# Designing a minibinder for a DUF669 domain

A tyrosine sits in a loop between two strands of the target, a DUF669 domain-containing protein from an Armatimonadota bacterium, and a 93-residue minibinder gathers several side chains around it. All structures and outcomes here come from computation, and none from experiment.

Target sequence: MAMILTIQSTEPLPTGEYRVKLVELTTVDGKYGEQLRWKLEVAQGEYAGRTLTAFCSPSGNPASKCVRWVSALIGRPLQAGEQVDLATLVGKEARAVVIVKATPEGREVNSVQELLPLRPRPAREDATLLDD

Starting binder: SRRLAERAAELLDIVQDKSDYSFQTVGRPEERPYELSAEEVVEILMRNGMTPEEFKEFLRRLPERPMREIARVAIRRYGGEYRRVYEELLRER

Modelled complex:
């Protein structure tokens, strides 16, 4: 039986926009209080399967990162008083704006700057327009 | 007041949203947010126009140890009004 070791990449994703899927959303305790942890998986392209982690305040404030990211995954603005079951967001997709930035210690890491709703898919006008 | 409490919550959102680093190490994402220093937090708060009364309400939302760390930095840098509101907060606990 062959013993195979695969060396994993430790380099961050290049700065760019990625189609991502939310694979987990959980609460964690941060230094300054509770936060939501977003686990995102790149859904397509050269880096498909790579994961990114991001955090936000668990805030219902309409201007907050939390509300903006929920809105991006749902694909529409949210209304005042609206309630969202966060578990329903798992599996939804968005466009992630991802950069590379340095920690204070000098390590290069990714930062998910924003989530944006998916773009509308262009209407098809191919040969399948024919009946059947 | 309600307005101060809402503003303090907004300031906390801003601070927590800034502690966001994503980390790719051996395919394992970071489990906890990047820990901003007390100095970085105070800088963010002042850049966002926090007043001493808003500072008091902001501190009320924090765990004990970071509350004390942030208060000490703010008092050292900006002085008496921040000390006054921090002392008021401690008496109310």
């Amino acid at each position: 039986m062959a013993m195979i070791l695969t060396i994993q990449s430790t380099e961050p994703l290049p700065t760019g926009e990625y189609r991502v899927k939310l694979v987990e959303l959980t609460t964690v305790d941060g230094k300054y209080g509770e936060q939501l942890r977003w686990k995102l998986e790149v859904a397509q392209g050269e880096y498909a399967g790579r994961t990114l982690t991001a955090f936000c305040s668990p805030s219902g404030n309409p201007a907050s990162k939390c509300v903006r990211w929920v809105s991006a995954l749902i694909g529409r603005p949210l209304q005042a008083g609206e309630q969202v079951d966060l578990a329903t967001l798992v599996g939804k997709e968005a466009r992630a704006v991802v950069i590379v930035k340095a920690t204070p210690e000098g390590r290069e890491v990714n930062s998910v700057q924003e989530l944006l709703p998916l773009r509308p898919r262009p209407a098809r006008e191919d040969a399948t327009l024919l009946d059947d | 007041s309600r307005r101060l409490a809402e503003r303090a919550a907004e300031l906390l959102d801003i601070v927590q949203d800034k502690s966001d680093y994503s980390f790719q190490t051996v395919g394992r994402p970071e489990e906890r947010p990047y820990e901003l220093s007390a100095e970085e937090v105070v800088e963010i708060l002042m850049r966002n126009g926090m007043t001493p009364e808003e500072f008091k309400e902001f501190l009320r939302r924090l765990p004990e140890r970071p509350m004390r760390e942030i208060a000490r930095v703010a008092i050292r840098r900006y002085g008496g009004e921040y000390r006054r509101v921090y002392e008021e907060l401690l008496r109310e606990r």

The tyrosine is the target's Y32, and it is met by the binder's V41, L62, P63, P66 and I70. The binder's first helix reaches the target's S57, S59 and K65, and the long loop that follows crosses the target's strands. Each mutant is compared with the reference, the best design so far. Substitutions are always in the binder.

## The first helix and the long loop

The first mutant combines D to E at position 17, S to R at position 19 and R to F at position 32. D17 hydrogen-bonds to the backbone of the target's S57 and K65, S19 grazes its Q35, and R32 bonds to its D29 backbone. With these substitutions in place, the binder is predicted to fall far short of the reference. No reliable complex emerges. A longer acid may overshoot the backbone partners, but the three effects cannot be separated.

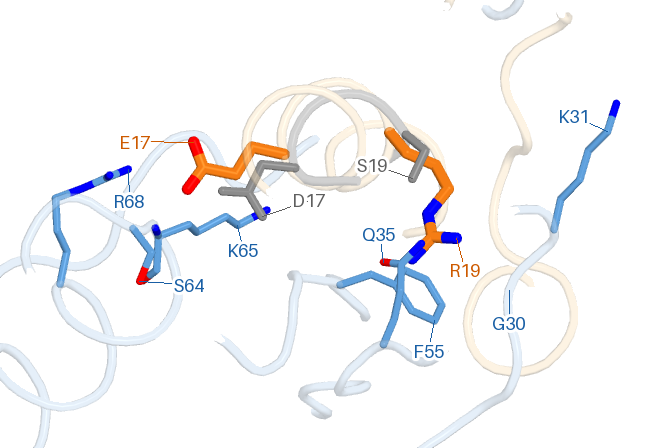
D to E at position 17 and S to R at position 19, laid onto the earlier pose near target Q35, F55 and K65, with old side chains gray, new ones orange and target residues blue. In every panel, a dashed line is a polar contact in that particular model; some don't hold up in repeat predictions, and the text doesn't count them.

Next comes Q to E at position 24, where glutamine hydrogen-bonds to the target's T51, including its backbone. The predicted verdict is that it matters little. Glutamate keeps a bond to T51 but loses the backbone one, and the binder's V26 leaves the target's Q8. Neither lost contact seems essential.

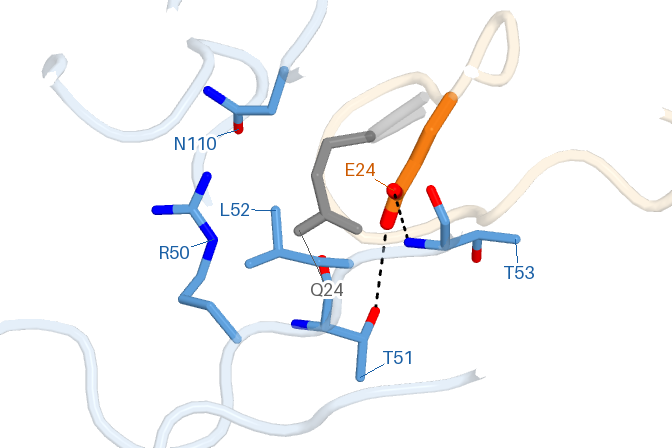
Q to E at position 24, beside target R50, T51 and T53.

R to F at position 32 is now made alone, replacing the arginine that bonds to the target's D29 backbone. The model says this weakens the interface. Phenylalanine packs against the target's V28, while the binder's D17 loses both backbone bonds. In this setting, the new hydrophobic contact apparently fails to repay the polar ones lost.

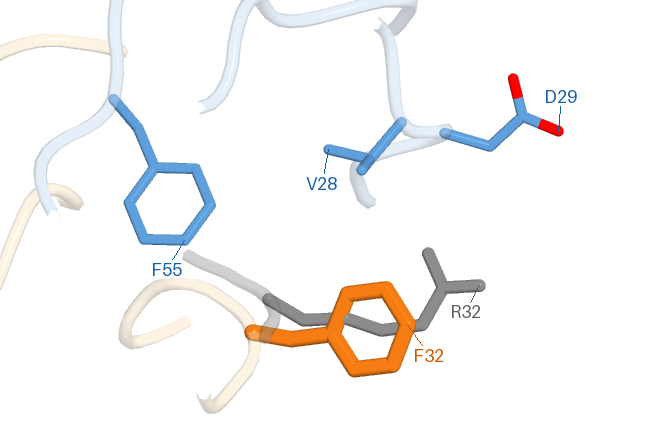
R to F at position 32, with target V28, D29 and F55.

The same substitution is then joined by Q to K at position 16 and M to A at position 67. Q16 bonds to the target's S57 and to its G33 and E34 backbone; M67 has no lasting contact. Together they leave predicted binding about the same. Lysine keeps the bonds to E34 and S57 and adds packing on the target's Y32, as does the binder's V15. These gains may offset a cost at position 32. The starting design remains the reference.

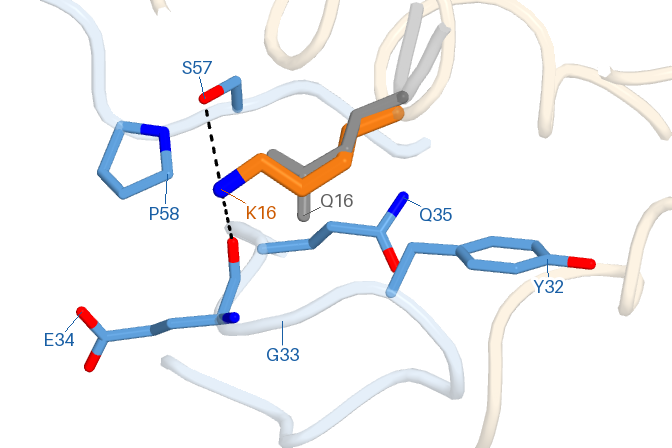
Q to K at position 16, among target Y32, G33, E34, Q35 and S57.

## Around the target's tyrosine loop

Another mutant carries V to I at position 15, D to Q at position 17 and Y to M at position 34. V15 brushes the target's Y32, D17 holds the backbone of its S57 and K65, and Y34 rests on its P104. This mutant is predicted to be a far weaker binder, and the model cannot place it with confidence. Losing aspartate's charge and short reach could be responsible, though either partner substitution may contribute.

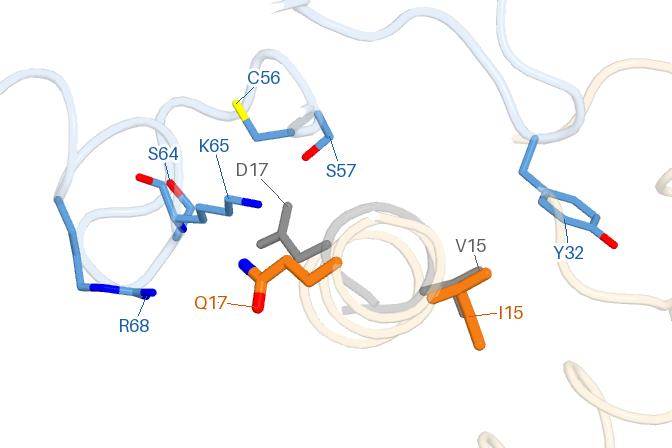
D to Q at position 17 and V to I at position 15, near target Y32, S57 and K65.

Now take R to E at position 32, A to I at position 38 and P to D at position 66. R32 bonds to the target's D29 backbone, A38 lies at the edge of its Y32, and P66 packs on its K31 and Y32. So altered, the binder appears in the model to underperform the reference. D66 forms a salt bridge with K31, but the binder's E69 loses its own, and positions 36, 41 and 66 lose their contacts with Y32. The new charge pair may be poor compensation for disturbing the tyrosine's surroundings.

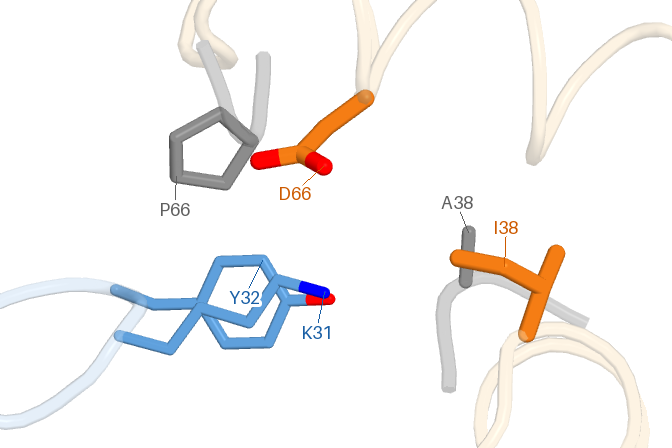
P to D at position 66 and A to I at position 38, beside target K31 and Y32.

Q to K at position 16 returns with T to L at position 25 and V to A at position 41. Q16 bonds to the target's G33, E34 and S57, T25 makes no persistent contact, and V41 packs on the target's Y32. The computed verdict is favorable, and this mutant becomes the reference. K16 and V15 again pack on Y32, which A41 hardly reaches, and the binder's D20 switches its salt bridge from the target's K65 to K101. Lysine's long aliphatic stem plausibly suits the aromatic ring, but none of the three substitutions is tested alone.

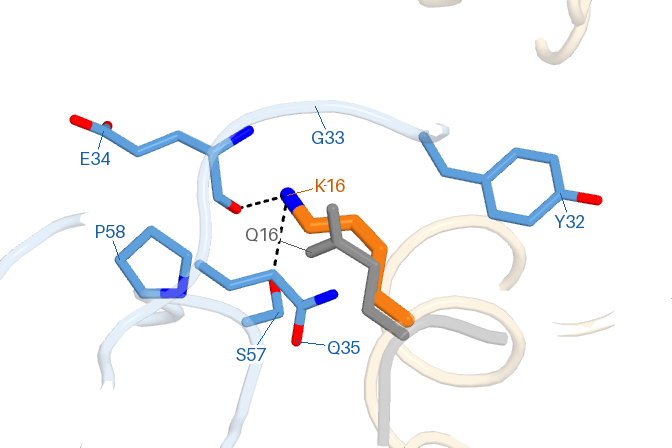
Q to K at position 16, with target Y32, E34, Q35 and S57.

E to R at position 35 replaces a glutamate that lies against the target's G30 and K31 and bonds to the K31 backbone. The model says this greatly weakens the interface, and it finds no dependable binding mode. A bulkier, positive side chain probably fits poorly beside the target's lysine.

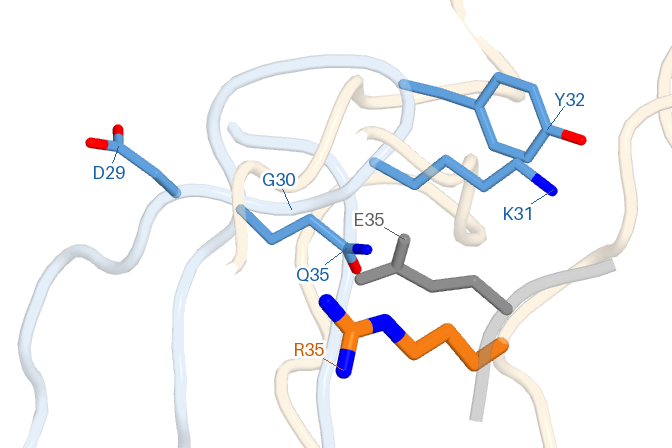
E to R at position 35, laid onto the earlier pose beside target G30, K31 and Y32.

## Along the first helix

Three substitutions fall in this helix: L to K at position 12, K to E at position 16 and D to A at position 17. L12 skims the target's Y32, K16 packs on it and bonds to E34 and S57, and D17 contacts the target's S57 and K65. The combination makes predicted binding far weaker, with no credible pose. Reversing one charge and removing its neighbor's carboxylate likely undoes much of the helix's hydrogen bonding.

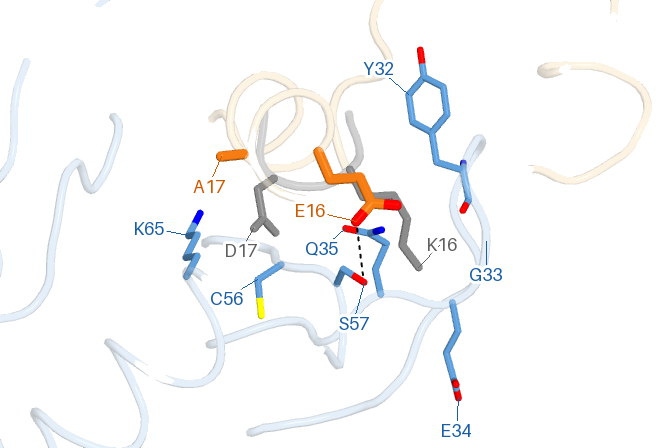
K to E at position 16 and D to A at position 17, near target Y32, E34, S57 and K65.

The next mutant has E to D at position 10, D to E at position 13 and L to E at position 62. E10 only just reaches the target's N61, D13 bonds to its S57 and S59, and L62 packs on its Y32. The result is expected to be a much poorer binder, and its position on the target is uncertain. The serines may need a short acid, or the tyrosine may disfavor a charge in place of leucine.

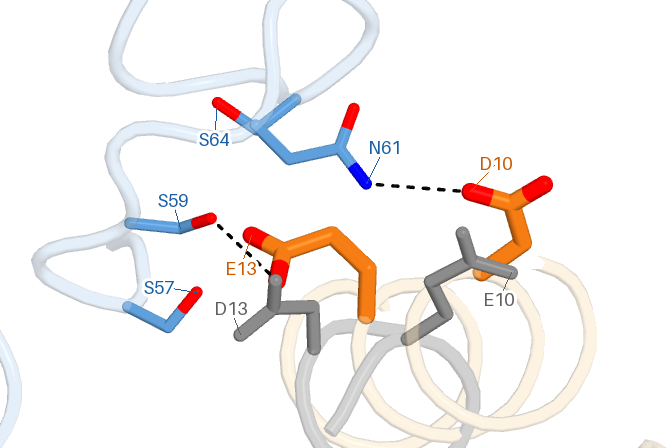
D to E at position 13 and E to D at position 10, by target S57, S59 and N61.

Consider E to K at position 10, D to S at position 17 and E to A at position 35. The original residues lie against the target's N61, its S57 and K65, and its G30 and K31, respectively. With all three acids replaced, the binder is predicted to trail the reference by a wide margin. S17 and A35 lose the backbone bonds, and the binder's D13 and K16 each lose a serine bond. Every mutant that changes D17 has fared badly, which implicates it, although it never changes alone.

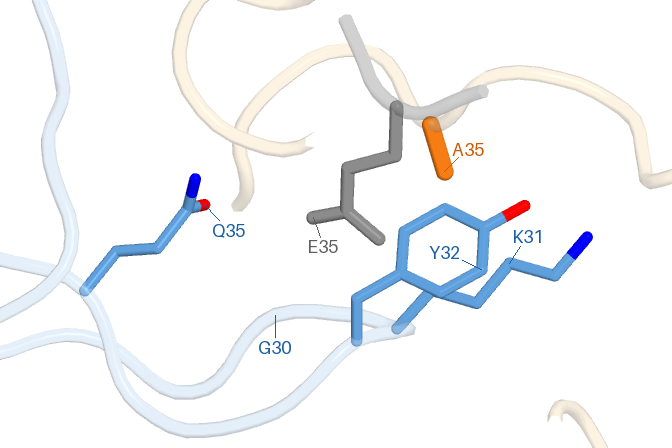
E to A at position 35, beside target G30, K31 and Y32.

S to A at position 19 removes the hydroxyl from a residue in light contact with the target's Q35, F55 and K65. The predicted verdict is beneficial, and this becomes the reference. Alanine still only grazes Q35 and F55, while the binder's E35 gains a hydrogen bond to Q35. A small nonpolar group may sit more comfortably by the phenylalanine, though its own contacts explain little.

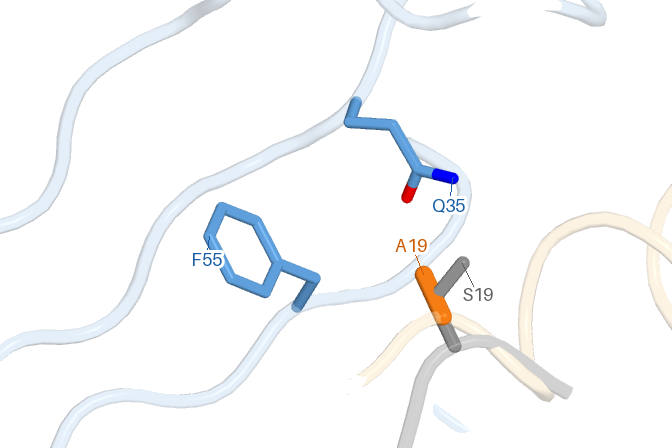
S to A at position 19, next to target Q35 and F55.

## Across the strands and beside the loop's lysine

The following mutant combines S to I at position 22, F to P at position 23 and R to F at position 32. In the current reference, S22 has no stable contact, F23 brushes the target's V109, and R32 brushes its F55. The model says the combination strengthens the interface, so it is carried forward. I22 packs on the target's T103, while P23 packs on V109 and makes a backbone hydrogen bond to R107. Proline may stiffen the loop in a useful shape. F32 touches little, and may be tolerated now because arginine had already lost its D29 bond.

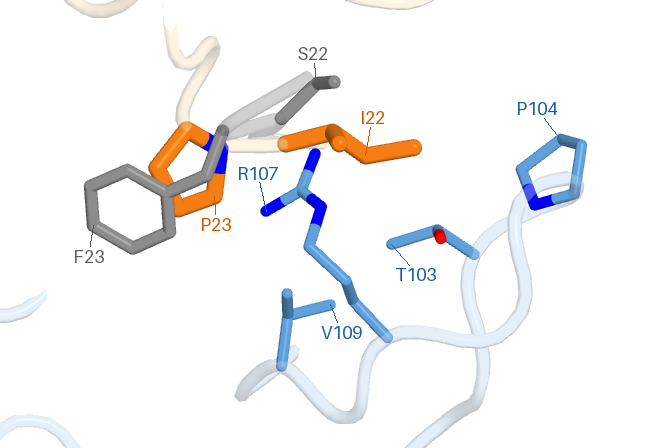
F to P at position 23 and S to I at position 22, with target T103, R107 and V109.

E to Y at position 31 changes a residue that only lightly touches the target's V28 and R37. It makes computed binding much weaker. The new tyrosine finds no lasting partner, the binder's P23 loses both its contacts, and K16 loses its bond to the target's S57. The effect evidently spreads beyond the substituted position.

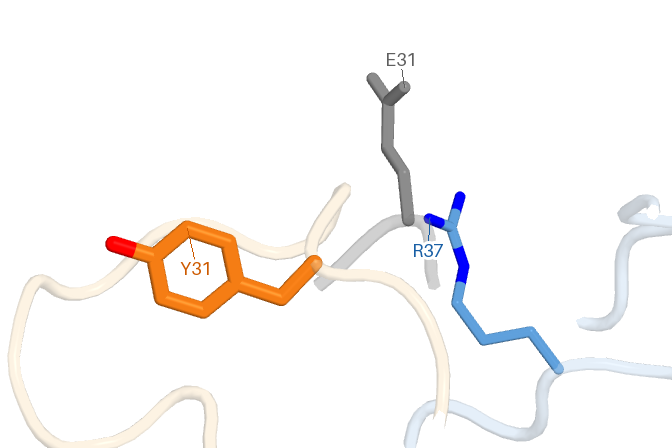
E to Y at position 31, near target R37.

E to N at position 31 puts a small neutral amide at the same spot by the target's R37. This mutant, too, is predicted to be a far weaker binder, and no convincing complex is found. Since large and small replacements both suffer, glutamate's charge may matter, through attraction to R37 or by shaping the binder's loop. The sparse contacts cannot settle this.

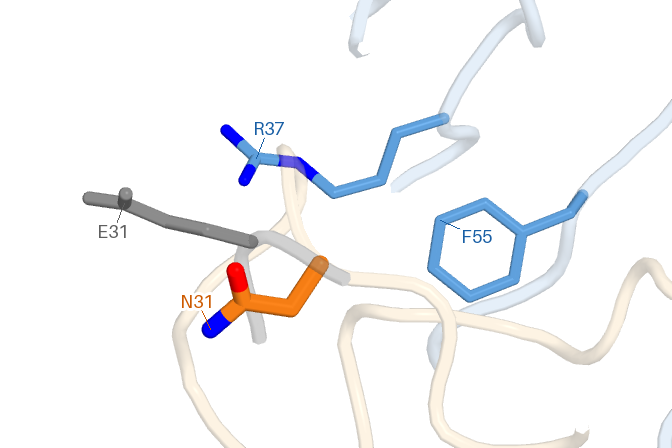
E to N at position 31, laid onto the earlier pose near target R37 and F55.

P to D at position 66 is now made alone, replacing the proline that packs on the target's K31 and Y32. With aspartate in place, the binder appears in the model to fall well below the reference. The salt bridge to K31 forms again, but both position 66 and the binder's P63 lose their packing on Y32. As before, a charge pair seems a poor exchange for proline's rigid, nonpolar ring.

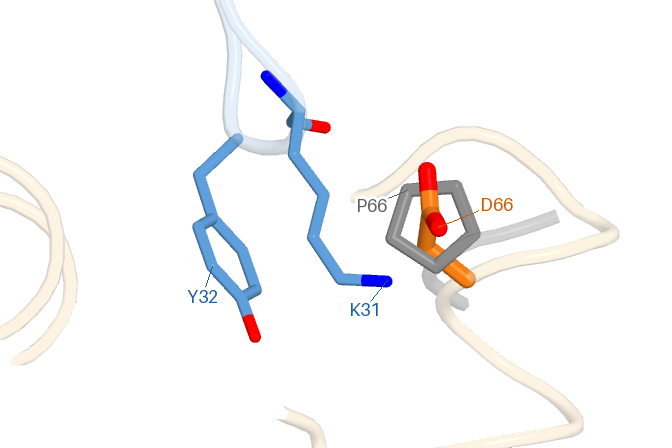
P to D at position 66, against target K31 and Y32.

## What the target asks of a binder

The best design is the mutant that introduced I22 and P23. It also carries K16, A19, L25, F32 and A41. Its modelled interface is confident, and it is predicted to bind far better than the starting design.

Final binder: SRRLAERAAELLDIVKDKADYIPQLVGRPEEFPYELSAEEAVEILMRNGMTPEEFKEFLRRLPERPMREIARVAIRRYGGEYRRVYEELLRER

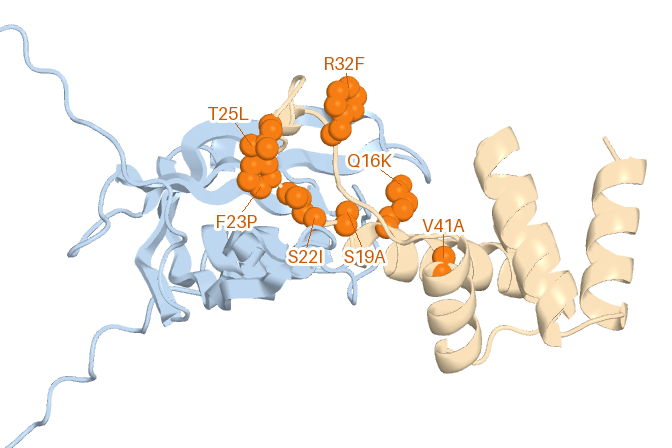
The final complex, with the target pale blue, the binder pale orange and side chains that differ from the start as orange spheres.

The predictions favor a largely nonpolar enclosure for the target's Y32, built from the binder's V15, L62, P63, P66, I70 and the stem of K16. They favor short acids at binder positions 13 and 17, facing the target's S57, S59 and K65, and glutamate at position 35 beside its K31. Along the strands, the preferred design has a small alanine at 19, an aspartate at 20 paired with the target's K101, and isoleucine and proline at 22 and 23 against its T103 and V109. Several of these preferences rest on substitutions made in groups.

The predictions argue against a positive charge at binder position 35, against giving up P66 for a salt bridge, and against replacing E31, however little it seems to touch.